Editing a nanobody against a Bacillus DUF370 protein

The target is a DUF370 domain-containing protein from an unclassified Bacillus.

Target sequence: MYIHVGENIMVRADEMIVMLAKETVQASEQMQKLLEEKEEQIIDIANGPYKSIVFTESDIYLSPIATSTLKRQITELNNHALFI

Starting nanobody, numbered sequentially like the target: QVQLQESGGGTVQPGGSLKLSCSAAPEIAGSIKNVGWFRQAPGQEREFVAGIKLEDGTTYYADSVKGRFTISRDNAMNAVYLQMNSVKAEDTAVYYCAAQLFGFPIRHQGFYDYWGQGTQVTVSS

Modelled complex:
Amino acid sequence: MYIHVGENIMVRADEMIVMLAKETVQASEQMQKLLEEKEEQIIDIANGPYKSIVFTESDIYLSPIATSTLKRQITELNNHALFI
Amino acid sequence: QVQLQESGGGTVQPGGSLKLSCSAAPEIAGSIKNVGWFRQAPGQEREFVAGIKLEDGTTYYADSVKGRFTISRDNAMNAVYLQMNSVKAEDTAVYYCAAQLFGFPIRHQGFYDYWGQGTQVTVSS
Repeated sequence: MYIHVGENIMVRADEMIVMLAKETVQASEQMQKLLEEKEEQIIDIANGPYKSIVFTESDIYLSPIATSTLKRQITELNNHALFI
Repeated sequence: QVQLQESGGGTVQPGGSLKLSCSAAPEIAGSIKNVGWFRQAPGQEREFVAGIKLEDGTTYYADSVKGRFTISRDNAMNAVYLQMNSVKAEDTAVYYCAAQLFGFPIRHQGFYDYWGQGTQVTVSS
């Protein structure tokens, strides 16, 4: 099961930990410090303005996709899995 | 209106020195947390050069410029400087000043909110 996080980049849904809006991270000094500690894991796939930050087990993605869109993908995957 | 402006670019001989300046408009100067310098050579991606946290003065450098470049600040003038010493041909690029309003990692260009227009540095014999 994969979630589209920008352009041609796919992330395994079962490896996702949390998705945060840009504004949420900007409002949290704790999240800013965490990003500094994990700087080497940051992958910028937005190449400009980003809308969300996606935390996974291995990497942290700067995504051009809003969290509402990412959450909708997860909801659709869960609904599909229930009907299989 | 220009929010960040670079100055001090030009032509310099290999082994020479050049000092770049970055000034912020008064409207944003008090809100800036971090300042970074980036550069872009023709046909290359923009890359981090140096950065400074304004809160405590901590500095950061790309490996390619360590020991040759020094980033510093002048709080009275709301200015940040990049002293470029022992310059090499590979230092030829457009140099950009950038500012962060939040305490994000300083090396990643995606976290910078304001960008200057760039100043050309050319290292030639």

All the structures and binding effects we discuss are inferred by computation, not observed.

1. We begin with Phe111→Trp in the binder's CDR3 loop, where phenylalanine rests against the target's Ile42, Tyr50 and Leu62. Our calculations indicate that this strongly disfavors complex formation. The mutant has no reliable bound arrangement, perhaps because the larger ring does not fit this hydrophobic patch.

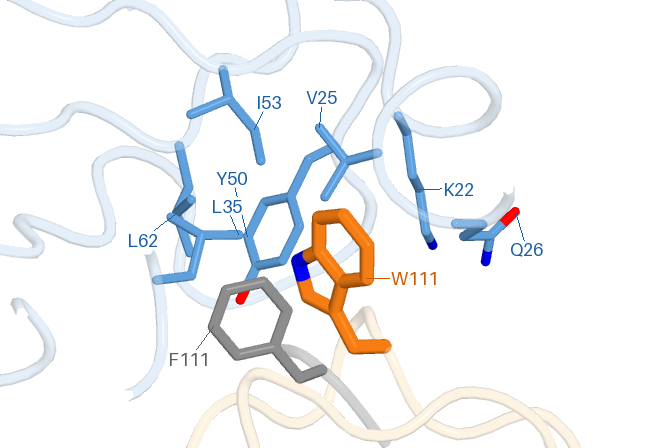
Phe111→Trp near target Leu35, Tyr50 and Leu62, with the old side chain gray, the new one orange and target residues blue. Dashes in these pictures mark polar contacts in a single prediction; only those that persist from model to model count as bonds in the text.

2. Now take Pro105→Lys/Phe111→Val, both in CDR3. The proline lies against target Leu35, Glu36 and Glu39, and the phenylalanine covers its hydrophobic patch. The short version: likely much worse binding than the starting design. No convincing complex emerges. Lysine could complement the glutamates, but losing either proline's rigidity or the aromatic ring may cost more.

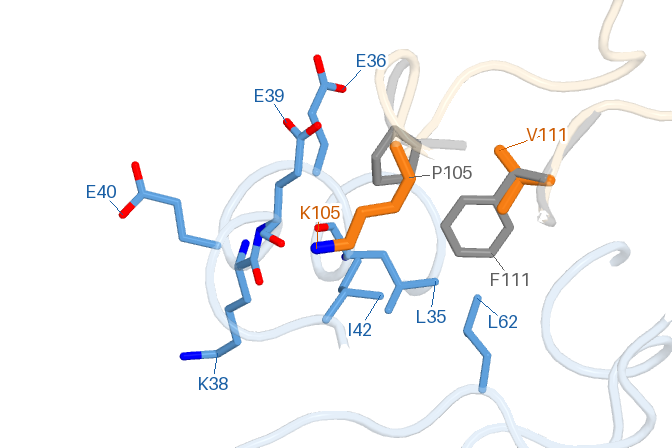
Pro105→Lys/Phe111→Val laid onto the earlier pose, near target Glu36, Glu39 and Ile42.

3. Next is Phe102→Tyr, at a CDR3 position touching the target's Gln26. This mutant is predicted to bind more tightly and becomes the best design so far. Tyrosine keeps the same contact. Its hydroxyl may suit the polar surroundings, although no new hydrogen bond appears to explain the gain.

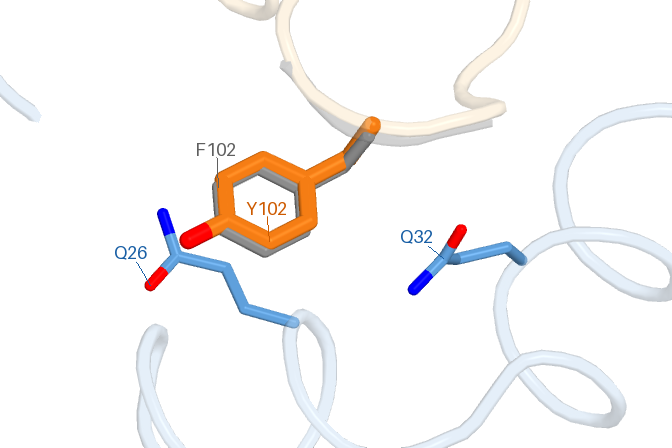
Phe102→Tyr with target Gln26 and Gln32.

4. Consider Pro105→Arg/His108→Phe. The proline now touches target Leu35, Glu36, Glu39 and Ile42. The histidine, also in CDR3, touches the last two and hydrogen-bonds to the Glu39 backbone. The calculations weigh heavily against this complex, and we keep neither edit. The binder's placement becomes uncertain. Proline is again missing, which is suggestive, but we cannot separate the two edits.

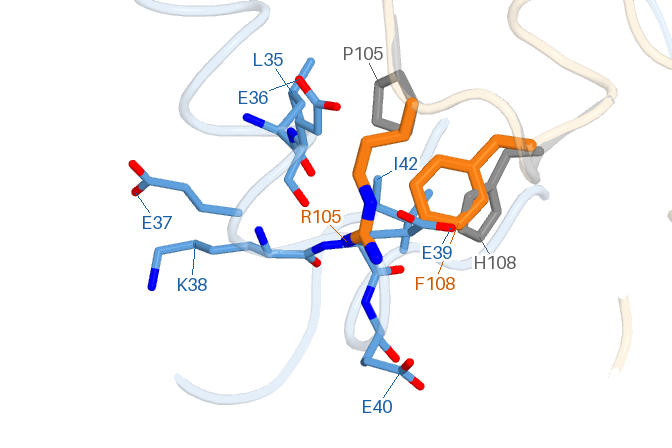
Pro105→Arg/His108→Phe laid onto the earlier pose, near target Glu36, Glu39 and Ile42.

5. Gly110→Ala adds a methyl group where CDR3 only grazes the target's Asp44, Tyr50 and Leu62. In short, binding is likely better, and we carry alanine forward. Those contacts stay faint, and the binder's His108 loses its hydrogen bond to the target backbone. The contacts do not explain the improvement, but alanine may steady the loop by being less flexible than glycine.

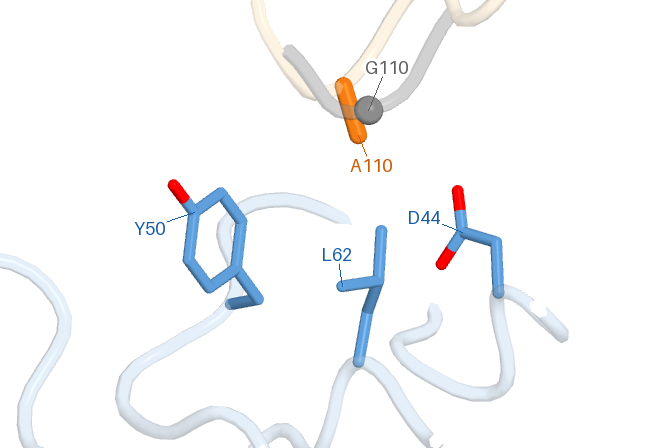
Gly110→Ala with target Asp44, Tyr50 and Leu62.

6. With Phe111→Arg, we replace the ring lying on target Ile42, Tyr50 and Leu62 with a long, charged side chain. The result is predicted to be a far looser binder than the best design so far. We get no dependable pose, plausibly because arginine supplies neither the shape nor the nonpolar character of phenylalanine.

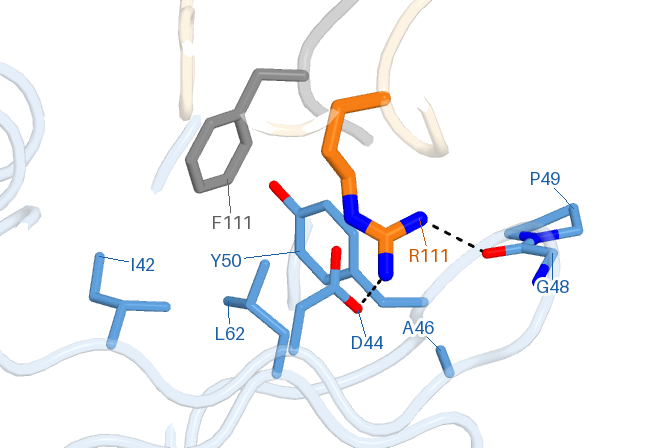
Phe111→Arg near target Ile42, Asp44, Tyr50 and Leu62.

7. We turn to Tyr102→Ser/Gly103→Asp in CDR3. The tyrosine leans on target Gln26, while the glycine backbone hydrogen-bonds to target Gln32. Our calculations indicate that the pair disfavors association, so we leave it behind. Both contacts disappear and the new residues only brush Gln32, though the binder's Phe111 picks up target Leu35. Serine may be too short to replace the ring, and aspartate may also contribute.

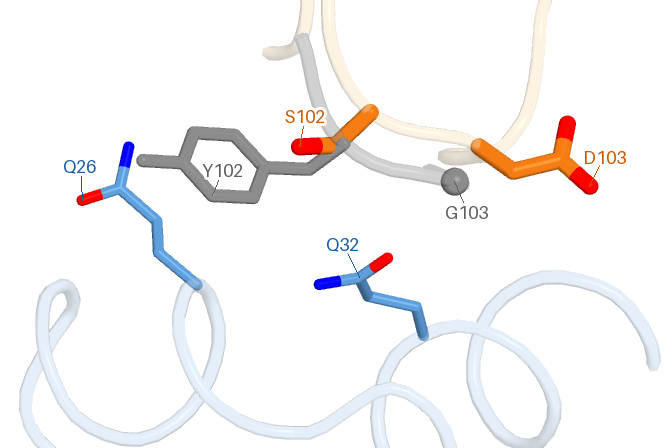
Tyr102→Ser/Gly103→Asp with target Gln26 and Gln32.

8. Gly103→Gln changes only the residue whose backbone bonds to the target's Gln32. The verdict is likely no real change in binding, and glycine stays. The hydrogen bond survives, and glutamine adds no new contact. Apparently there is room here for a neutral, polar side chain.

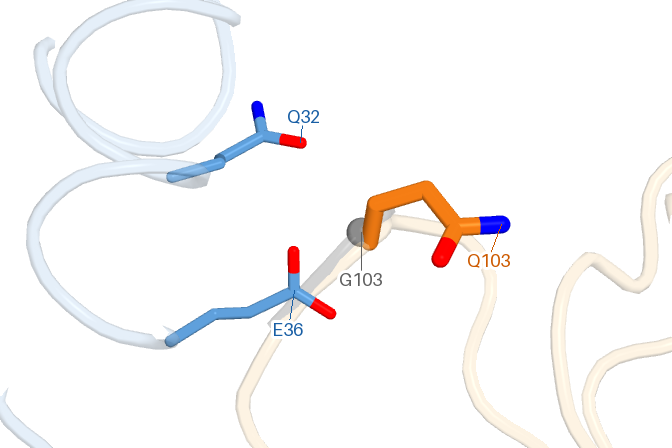
Gly103→Gln with target Gln32 and Glu36.

9. Our next mutant is Ala110→Trp, where alanine makes only glancing contact with target Asp44, Tyr50 and Leu62. We expect a looser binder than the best design so far. Yet tryptophan hydrogen-bonds to the target's Asp44 and Ala46 backbone, and lies against Asp44, Asn47, Gly48, Pro49 and Tyr50. These contacts cannot explain the decline. Accommodating the big ring may carry a cost that outweighs them.

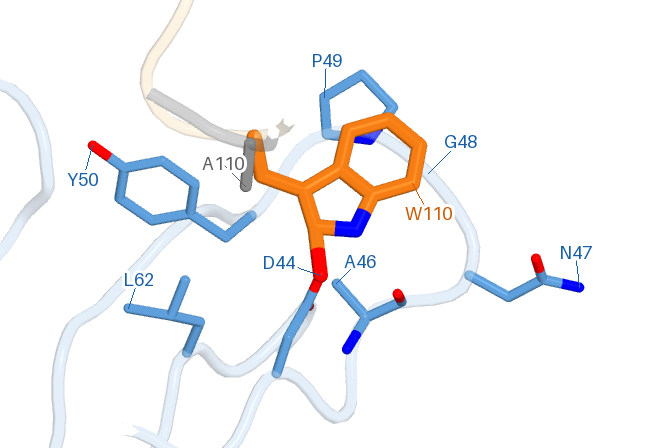
Ala110→Trp with target Asp44, Ala46, Asn47, Gly48, Pro49 and Tyr50.

10. Gly103→Asn/Pro105→Leu alters both the glycine bonded to target Gln32 and the proline against target Leu35, Glu36 and Glu39. By our calculations, this strongly disfavors the complex, and we drop the pair. No trustworthy pose remains. Leucine is nonpolar but cannot constrain the backbone as proline does, a possible explanation that this double edit cannot confirm.

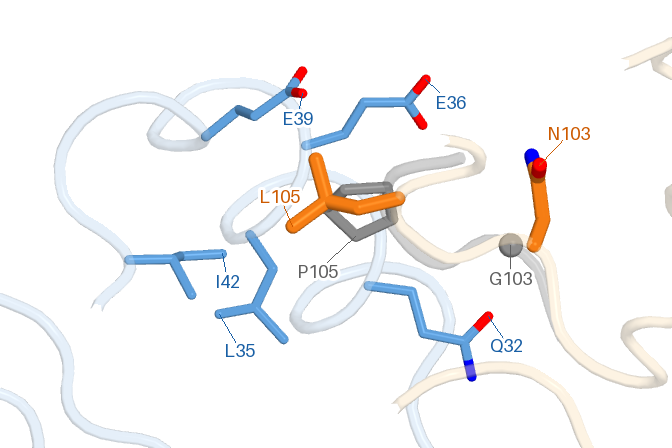
Gly103→Asn/Pro105→Leu near target Gln32, Leu35, Glu36 and Glu39.

11. In Tyr102→Arg/Gly103→Asp, we revisit the ring on target Gln26 and the backbone bond to target Gln32. Briefly, binding is likely much worse than for the best design so far. Arginine touches both glutamines and hydrogen-bonds to the Gln26 backbone, while aspartate again loses the Gln32 bond. The cost could come from removing the ring, or from placing an acid near an already acidic target helix.

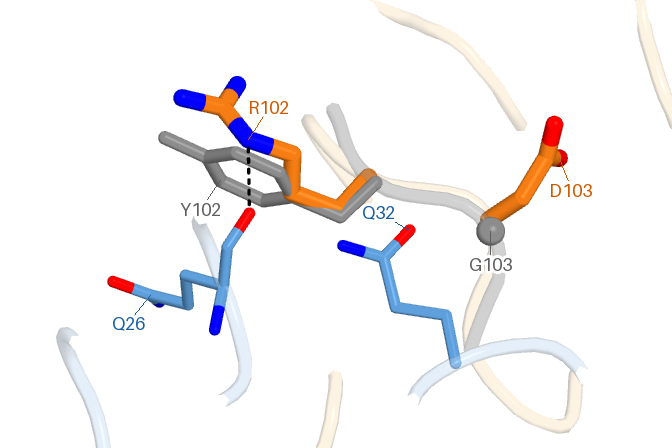
Tyr102→Arg/Gly103→Asp with target Gln26 and Gln32.

12. Now we evaluate Phe104→Ser/Arg107→Val in CDR3. The phenylalanine spans target Val25, Gln26, Gln32 and Leu35, and the arginine forms a salt bridge with target Glu39. The mutant is predicted to bind far more loosely and is set aside. Serine merely skims target Glu36, and valine skims Glu39. The binder's His108 trades its packing on Glu39 for a backbone hydrogen bond, and its Phe111 reaches Leu35. These shifts probably cannot repay losing both a hydrophobic contact and a charge pair.

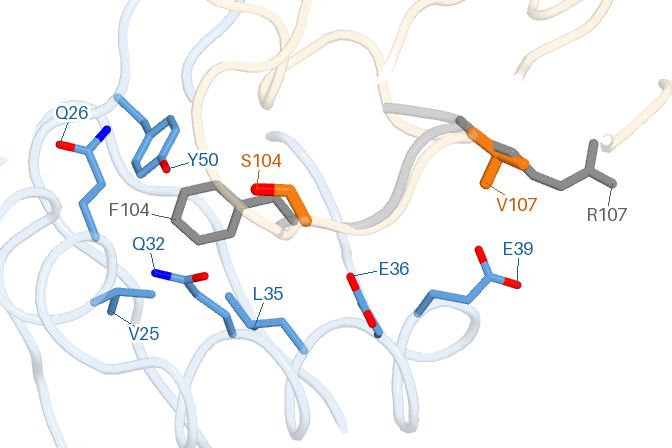
Phe104→Ser/Arg107→Val near target Val25, Gln32, Leu35 and Glu39.

13. We return to Phe111→Trp, now with Tyr102 and Ala110 in the binder. The phenylalanine still sits on target Ile42, Tyr50 and Leu62. Our calculations show complex formation strongly disfavored relative to the best design so far. Again no credible pose is found, suggesting that the intervening edits have not made room for tryptophan.

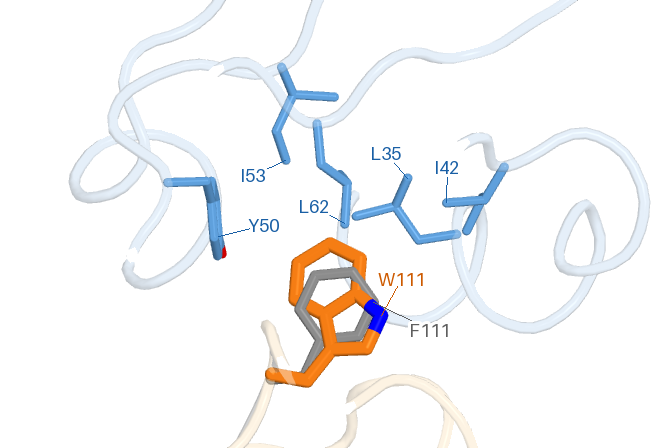
Phe111→Trp near target Ile42, Tyr50, Ile53 and Leu62.

14. Phe111→Ile offers the same three target residues a branched, nonpolar side chain. The short answer is likely much worse binding, so phenylalanine remains. We cannot place this mutant confidently either. Taken with tryptophan and arginine, it suggests that this site needs the size and flat shape of a phenyl ring as well as hydrophobicity.

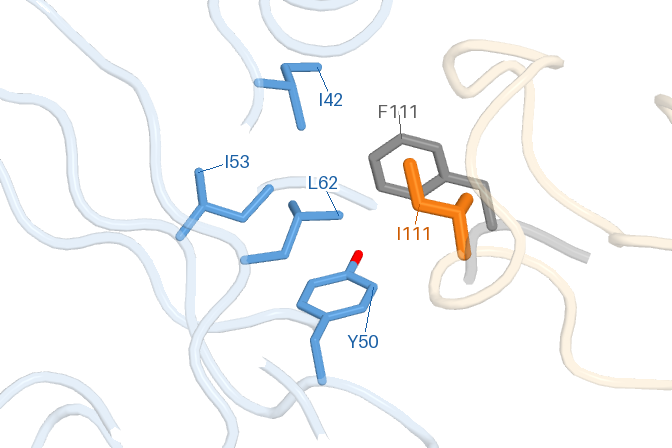
Phe111→Ile near target Ile42, Tyr50, Ile53 and Leu62.

15. Gly103→Tyr/Ala110→Phe puts rings in place of the glycine bonded to target Gln32 and the alanine beside target Asp44, Tyr50 and Leu62. We predict a far looser binder than the best design so far. The bound arrangement is unresolved. Bulk at binder position 110 would echo the tryptophan result, but tyrosine could also crowd the interface.

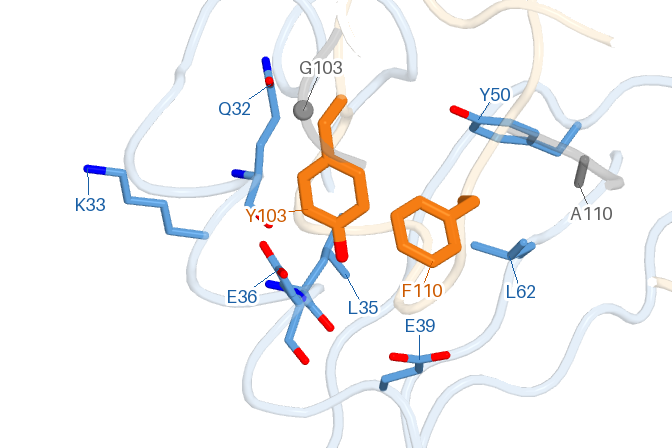
Gly103→Tyr/Ala110→Phe laid onto the earlier pose, near target Gln32, Glu36, Tyr50 and Leu62.

16. Next comes Asp56→Ser/His108→Phe. The aspartate, in CDR2, has no persistent target contact, while the histidine touches target Glu39 and Ile42. Our calculations indicate that the pair favors complex formation, making it the best design so far. Phenylalanine keeps both contacts, the binder's Phe111 lets go of Ile42, and serine still has no steady partner. A less polar ring may suit Ile42, or removing a negative charge may help against an acidic target. This also points toward Pro105→Arg as the trouble in mutant 4.

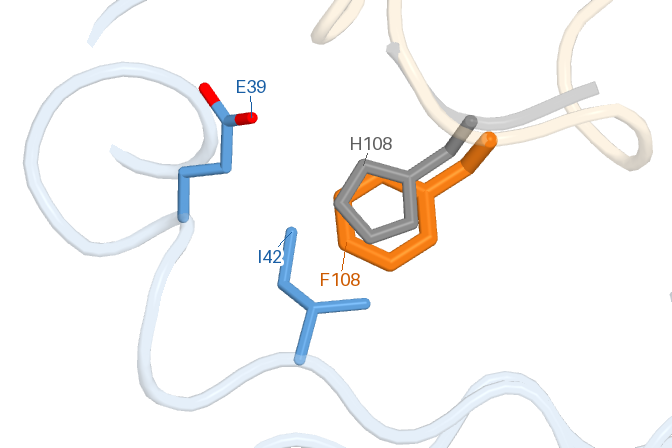
His108→Phe with target Glu39 and Ile42.

17. Consider Gly103→Asn/Phe104→Leu. The glycine holds its backbone bond to target Gln32, and the phenylalanine covers target Val25, Gln26, Gln32 and Leu35. In a phrase, likely better binding, and we keep both edits. Asparagine loses the bond and just brushes Gln32 and Glu36, while leucine packs only against Gln32. However, the binder's Tyr102 gains target Gln32 and its Phe108 gains target Leu62. The loop may be settling better as a whole, though neither edit can claim the credit alone.

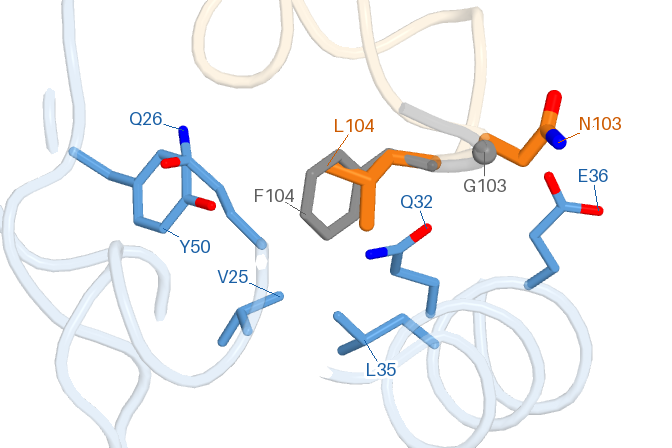
Gly103→Asn/Phe104→Leu near target Gln26, Gln32, Leu35 and Glu36.

Mutant 17 is our best design overall, predicted to bind far better than the start, with a confidently modelled interface. It carries Asp56→Ser/Phe102→Tyr/Gly103→Asn/Phe104→Leu/His108→Phe/Gly110→Ala.

Final sequence: QVQLQESGGGTVQPGGSLKLSCSAAPEIAGSIKNVGWFRQAPGQEREFVAGIKLESGTTYYADSVKGRFTISRDNAMNAVYLQMNSVKAEDTAVYYCAAQLYNLPIRFQAFYDYWGQGTQVTVSS

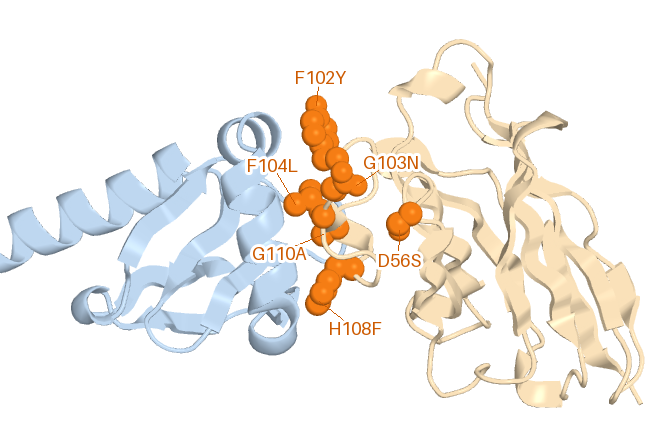
The final complex, with the target pale blue, the binder pale orange and the changed side chains as orange spheres.

So what does this target want? The predictions favor an interface carried mostly by CDR3, with nonpolar rings on the target's hydrophobic patch. The binder's Phe111, finally against target Tyr50, Ile53 and Leu62, tolerates none of the replacements tried, and Phe108 sits beside it on Glu39, Ile42 and Leu62. Along the acidic helix, the favored design retains Pro105 and two positive charges, Lys53 from CDR2 paired with target Glu36 and Arg107 with target Glu39, though none of these three is tested alone.

Elsewhere on the binder, the predictions favor tyrosine at 102 against the target's Gln26 and Gln32, and a small alanine at 110 against its Tyr50. A neutral amide is acceptable at 103, as is leucine at 104 alongside Asn103. They argue against bulk at 110 and, less conclusively because those edits come in pairs, against replacing Pro105, placing aspartate at 103, or shrinking 104 and 107 together. Extra contacts and hydrogen bonds do not by themselves mean better predicted binding.